# Side-chain substitutions in an antibody Fv against a Malassezia Roadblock/LAMTOR2 protein

The target is a Roadblock/LAMTOR2 domain-containing protein from Malassezia; the sequence shown may represent one domain. Its binding site comprises a helical stretch, neighboring strands and loops, with many acidic residues.

Target: MASAVPRPGEAPDEAVQILAHLTQHRQVRGCVTLTTDGRVLWSGGAAFVAGEGEATDALERVVQFVRDMLDVVTRHVDEVEADDELSLLRVRTKKYELLVTPSQKYVLVVMQEPGSG

Starting Fv: VH: EVQLQESGPSLVKPSQTLSLTCSVTGDSVNMGTWSWIRKFPGNKLEYMGYIGLLAKTHYHPSLKSRISITRDTSKNQYYLQLNSVTTEDTATYYCARGRTAYWGQGTSVTVSS VL: DIVLTQSPATLSVTPGDSVSLSCRASQSIISALHWYQQKSHESPRLLIKYAKKLQSGIPSRFSGSGSGTDFTLSINSVETEDFGMYFCQQSYNVIVTFGGGTKLEIK

All structures and binding effects here are computed and would need testing by experiment. Heavy- and light-chain residues carry the prefixes H: and L:, and target residues carry none. Numbering is sequential along each chain, rather than by an antibody scheme. Each step modifies, and is compared with, the working design, the best one so far.

## H:Ser28 to Thr and H:Tyr102 to Pro

H:Ser28 rests against Gln104, and H:Tyr102 hydrogen-bonds to Asp83. Taken together, the substitutions are predicted to disfavor binding strongly. The complex cannot be modelled reliably, so new contacts are unknown. Proline lacks the hydroxyl and may distort the end of CDR-H3, but its share is uncertain. The starting design is retained.

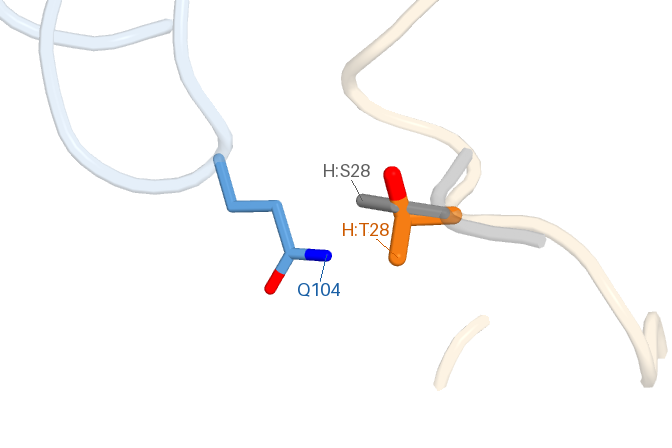
H:Ser28 to Thr beside Gln104, with the old side chain gray, the new one orange and the target blue. Only one of the repeated predictions is pictured each time, with dashes for its possible hydrogen bonds; the discussion ignores those that don't recur across predictions.

## H:Met31 to Lys and H:Leu53 to Thr

H:Met31 lies against Glu85 and Pro102 through Gln104, while H:Leu53 touches Thr74 and Pro102. With both substitutions present, predicted binding is diminished. The lysine forms a salt bridge with Glu85 and the threonine hydrogen-bonds to Thr74, but both leave Pro102. The polar gains probably do not repay the lost packing, and neither is kept.

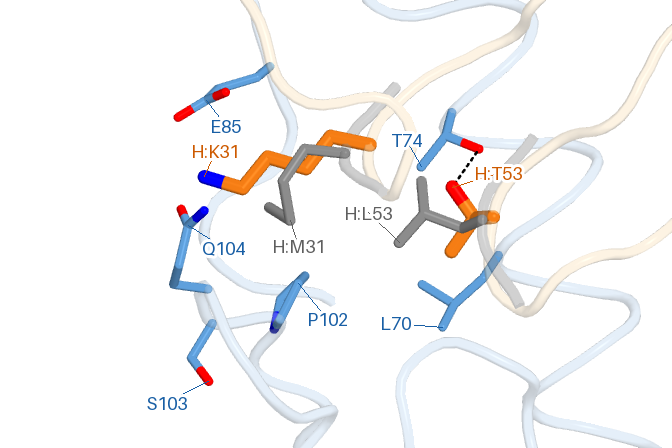
H:Met31 to Lys and H:Leu53 to Thr near Thr74, Glu85, Pro102 and Gln104.

## H:Thr33 to Val and L:Ser91 to Lys

H:Thr33 grazes Thr74 and Arg75, and L:Ser91 grazes Glu79. Computationally, this variant binds more favorably than the working design, and both substitutions are carried forward. The valine remains marginal, while the lysine forms a salt bridge with Glu79. L:Tyr50 also gains a hydrogen bond to Glu79, although H:Tyr102 loses its bond to Asp83. Better engagement of Glu79 may explain the gain, but neither substitution is isolated.

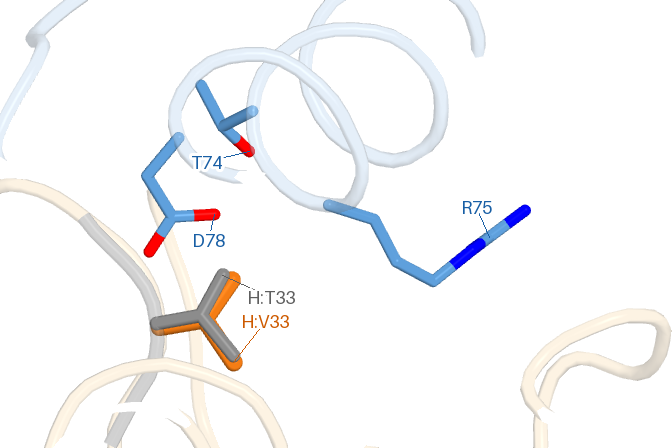
H:Thr33 to Val near Thr74, Arg75 and Asp78.

## H:Arg97 to Tyr

In the working design, H:Arg97 of CDR-H3 forms a salt bridge with Asp83. Taken on its own, the substitution is predicted to disfavor binding. Tyrosine only brushes Asp84 and Glu85, and a neutral ring presumably suits this acidic loop less well. Arginine stays.

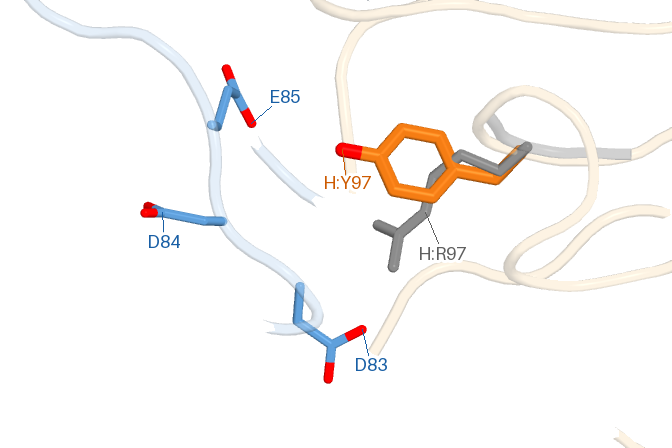
H:Arg97 to Tyr beside Asp83, Asp84 and Glu85.

## H:Arg99 to Thr

H:Arg99 forms a salt bridge with Glu79 and lies against Arg75 despite their like charges. With threonine present, predicted binding is greatly diminished, and the change is dropped. The short side chain hardly reaches Glu79, suggesting that arginine's charge and length outweigh any repulsion from Arg75.

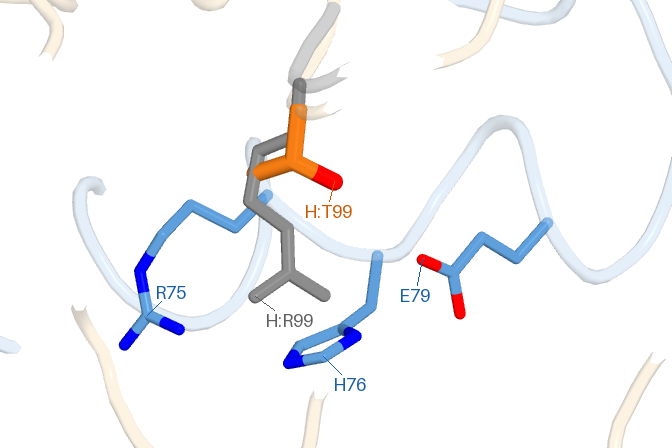
H:Arg99 to Thr near Arg75, His76 and Glu79.

## H:Met31 to Arg and H:Lys56 to His

H:Met31 contacts Glu85 and the Pro102 to Gln104 segment, and H:Lys56 touches Asp71. Computationally, this variant binds much less favorably and is discarded. The histidine contacts Arg67 and Asp71. The arginine pairs with Glu85 but abandons the segment, and its CDR-H1 neighbors lose packing on Gln104. As with lysine, a charge at H:31 may displace useful packing, though the histidine could contribute.

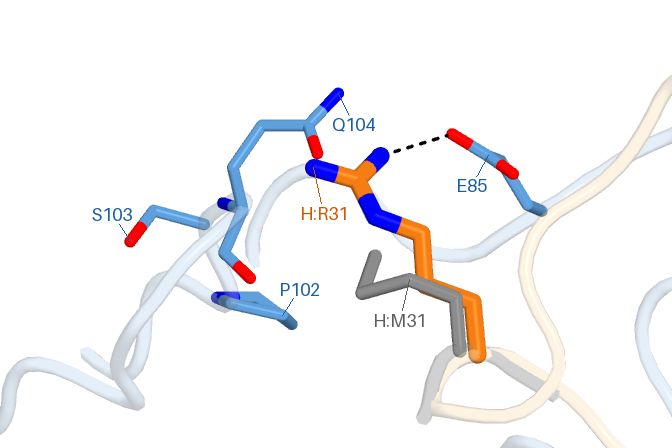
H:Met31 to Arg near Glu85, Pro102, Ser103 and Gln104.

## H:Arg97 to Asn and L:Tyr50 to His

H:Arg97 pairs with Asp83, and L:Tyr50 hydrogen-bonds to Glu79. Taken together, the substitutions are predicted to disfavor binding, and neither is adopted. Asparagine makes no lasting contact, histidine scarcely reaches Glu79, and L:Lys49 loses its bond to the Glu79 backbone. H:Tyr102 regains Asp83, which apparently does not offset these losses.

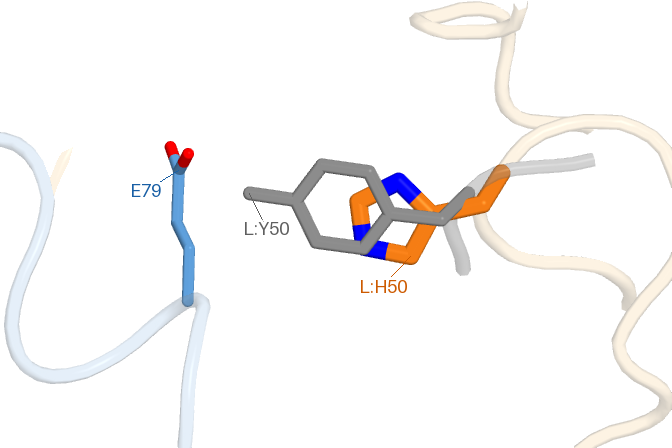
L:Tyr50 to His beside Glu79.

## H:Tyr50 to Val

H:Tyr50 in CDR-H2 hydrogen-bonds to Asp71 and Arg75 and lies against the latter. With valine present, predicted binding falls sharply, so tyrosine stays. Valine has no sustained target contact, and CDR-H1 loses some packing on Gln104 and Glu85. The ring and hydroxyl likely anchor the Fv on the helix.

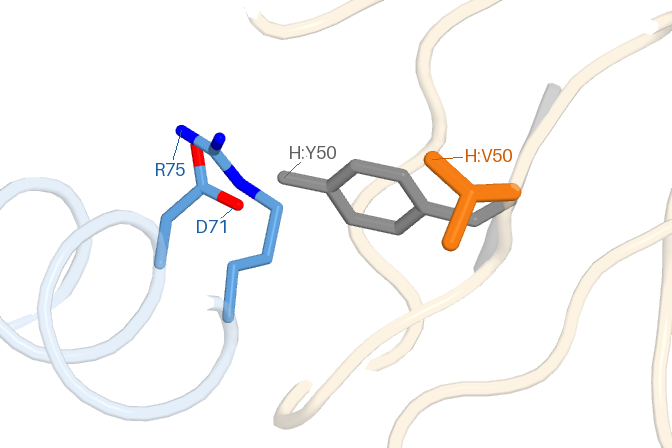
H:Tyr50 to Val near Asp71 and Arg75.

## H:Arg99 to Gln and L:Val94 to Tyr

Both original residues touch Arg75, and H:Arg99 also pairs with Glu79. Computationally, this variant binds far less favorably and is set aside. Both replacements still contact Arg75, but the Glu79 salt bridge disappears. Together with the threonine result, this points to the charge at H:99, although the tyrosine's effect is not separated.

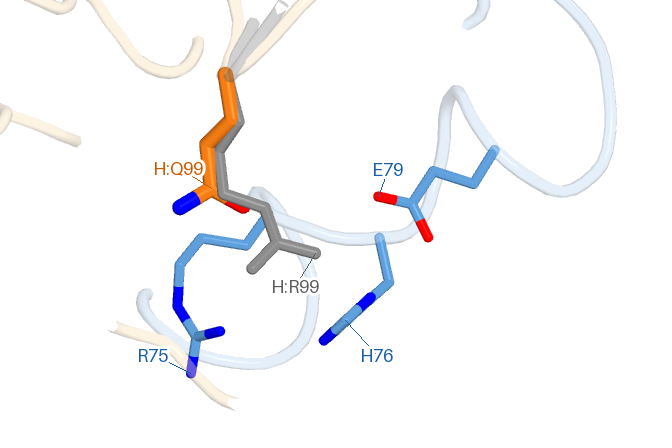
H:Arg99 to Gln near Arg75, His76 and Glu79.

## H:Asn30 to Thr and L:Lys49 to Arg

H:Asn30 touches Thr36 and Gln104 and hydrogen-bonds to the Gln104 backbone. The framework residue L:Lys49 bonds to the Glu79 backbone. Taken together, the substitutions are predicted to favor binding, and both join the working design. Threonine keeps the Thr36 contact and the hydrogen bond, arginine only skims Glu79 and Val80, and L:Lys91 gains packing on Glu79. These contacts do not clearly explain the gain.

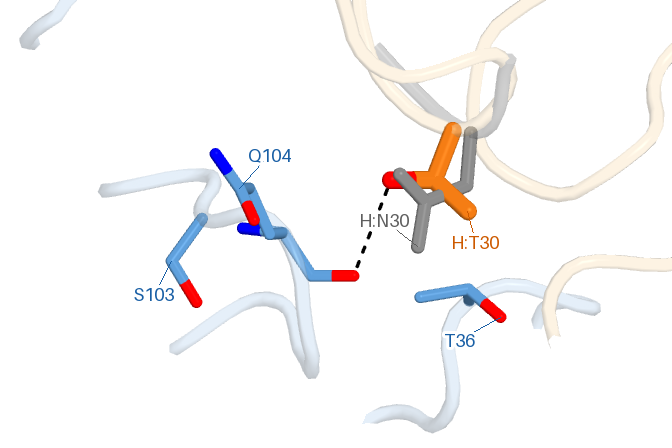
H:Asn30 to Thr near Thr36, Ser103 and Gln104.

## H:Gly32 to Arg

H:Gly32 in CDR-H1 has no persistent target contact. With arginine present, predicted binding is enhanced, and the substitution is carried forward. The new residue forms a salt bridge with Glu85 and hydrogen-bonds to the backbone of Asp83 and Asp84, while L:Arg49 gains a bond to the Val80 backbone. This position seems to deliver a positive charge to the acidic loop without sacrificing H:Met31 packing.

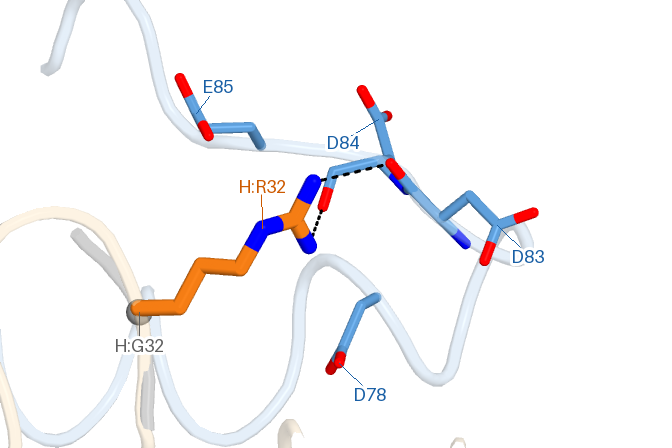
H:Gly32 to Arg near Asp78, Asp83, Asp84 and Glu85.

## H:Leu54 to Trp and L:Lys91 to Asn

H:Leu54 nestles among Leu34, Gly38, Arg67, Leu70 and Val107, and L:Lys91 pairs with Glu79. Computationally, this variant binds much less favorably and is not kept. Asparagine hydrogen-bonds to Glu79 in place of the salt bridge. Tryptophan keeps leucine's partners and adds Thr36 and Asp37, but CDR-H1 loses packing on Glu85, Ser103 and Gln104. The bulky ring may shift the Fv, although the lost charge could also matter.

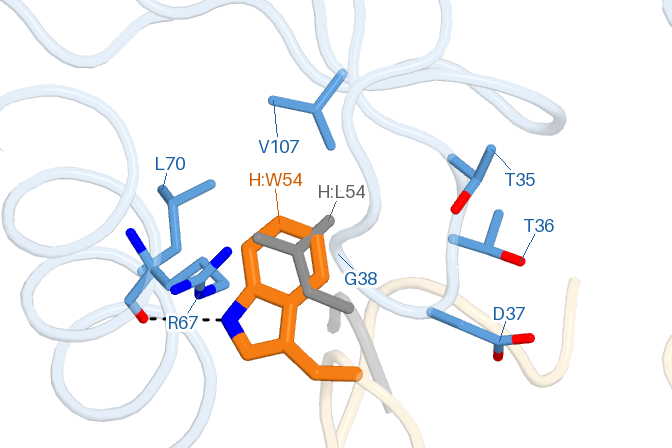
H:Leu54 to Trp among Thr36, Gly38, Arg67, Leu70 and Val107.

## H:Asp27 to Glu and H:Leu53 to Arg

H:Asp27 sits near the like-charged Glu85, and H:Leu53 contacts Leu70, Thr74 and Pro102. Taken together, the substitutions are predicted to disfavor binding, and both are dropped. Glutamate makes no stable contact. Arginine keeps leucine's partners, but H:Met31 loses Pro102, H:Leu54 loses Leu34, and H:Arg32 trades Glu85 for Asp78. A charge on this largely nonpolar patch may unsettle its neighbors.

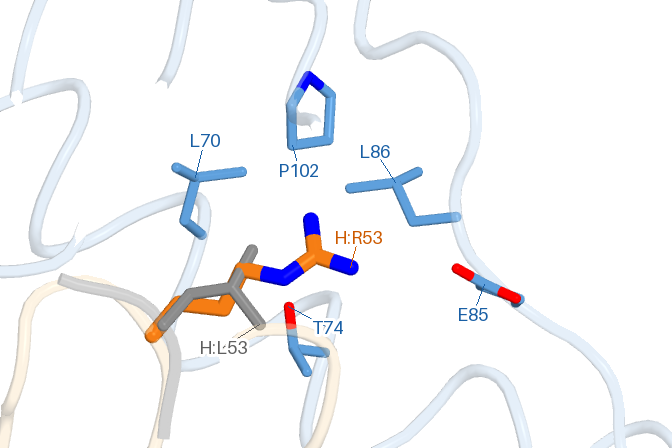
H:Leu53 to Arg near Leu70, Thr74, Glu85, Leu86 and Pro102.

## L:Lys91 to Thr and L:Asn93 to Glu

L:Lys91 forms a salt bridge with Glu79, whereas L:Asn93 has no regular target contact. With both substitutions present, predicted binding is essentially unaffected, and the working design stands. Glutamate stays clear of the target, while the new threonine and H:Thr100 both touch Glu79. The L:91 salt bridge thus seems dispensable here, which casts doubt on it as the cause of earlier changes.

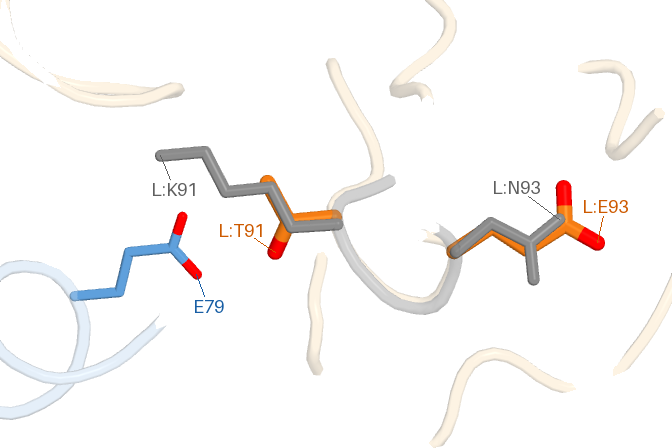
L:Lys91 to Thr and L:Asn93 to Glu, shown with Glu79.

## H:Tyr50 to Phe and H:Arg99 to Val

H:Tyr50 hydrogen-bonds to Asp71 and Arg75, and H:Arg99 pairs with Glu79. Computationally, this variant binds far less favorably and is discarded. Phenylalanine still lies against Arg75 but cannot make the hydrogen bonds, and valine only grazes Arg75 and Glu79. Either polar loss could account for the decline.

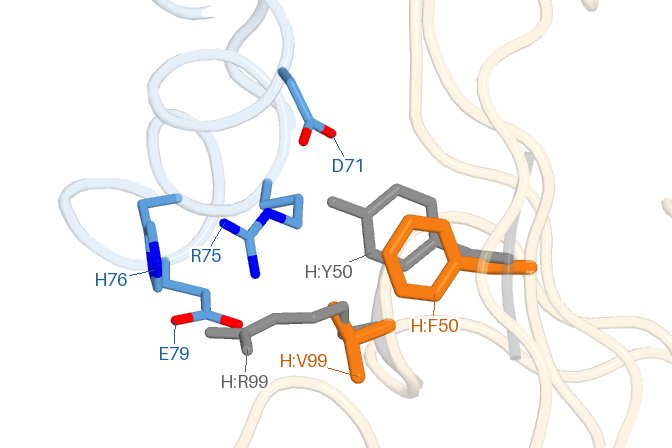
H:Tyr50 to Phe and H:Arg99 to Val near Asp71, Arg75 and Glu79.

## H:Thr30 to Leu and H:Tyr50 to Phe

H:Thr30 touches Thr36 and bonds to the Gln104 backbone, while H:Tyr50 bonds to Asp71 and Arg75. Taken together, the substitutions are predicted to disfavor binding strongly, and neither is kept. Leucine contacts Thr36 and Gln104 and phenylalanine contacts Arg75, but the hydrogen bonds vanish. Packing alone seems insufficient, although the two effects cannot be separated.

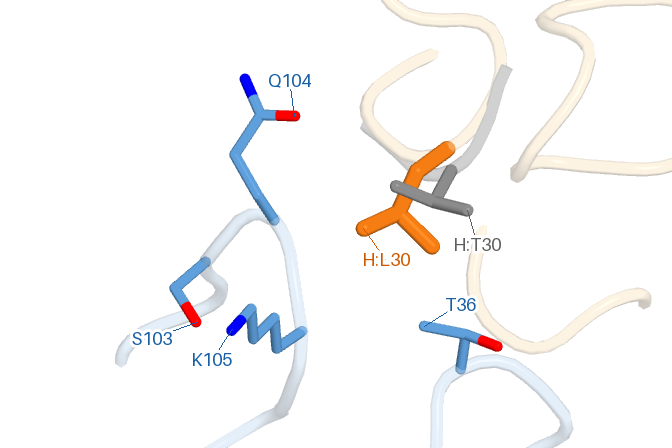
H:Thr30 to Leu near Thr36, Ser103, Gln104 and Lys105.

## The resulting design

The best design carries H:Asn30 to Thr, H:Gly32 to Arg, H:Thr33 to Val, L:Lys49 to Arg and L:Ser91 to Lys. It is predicted to bind far better than the starting Fv, with a confidently modelled interface.

Final Fv: VH: EVQLQESGPSLVKPSQTLSLTCSVTGDSVTMRVWSWIRKFPGNKLEYMGYIGLLAKTHYHPSLKSRISITRDTSKNQYYLQLNSVTTEDTATYYCARGRTAYWGQGTSVTVSS VL: DIVLTQSPATLSVTPGDSVSLSCRASQSIISALHWYQQKSHESPRLLIRYAKKLQSGIPSRFSGSGSGTDFTLSINSVETEDFGMYFCQQKYNVIVTFGGGTKLEIK

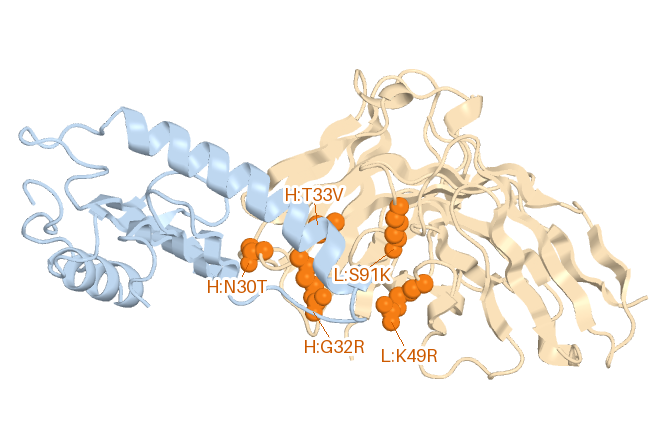
The final complex, with the target pale blue, the binder pale orange and side chains that differ from the start as orange spheres.

## What the target wants from a binder

The predictions favor long, positive side chains facing the acidic residues: arginine at H:32 for Glu85, at H:97 for Asp83 and at H:99 for Glu79. On the helix, they favor tyrosine at H:50, whose ring meets Arg75 and whose hydroxyl can bond to Asp71 and Arg75. Each of these preferences is supported by a single substitution.

Paired substitutions suggest, less firmly, medium-sized hydrophobic residues over Pro102, Leu70 and Leu34: methionine at H:31 and leucine at H:53 and H:54. They also suggest a small polar residue at H:30 to bond to the Gln104 backbone, while L:91 appears more tolerant.

The modelled results argue against neutralizing the CDR-H3 arginines or removing the H:Tyr50 hydroxyl, and caution against charges at H:31 or H:53 and extra bulk at H:54. Added salt bridges look most useful where they leave existing packing intact.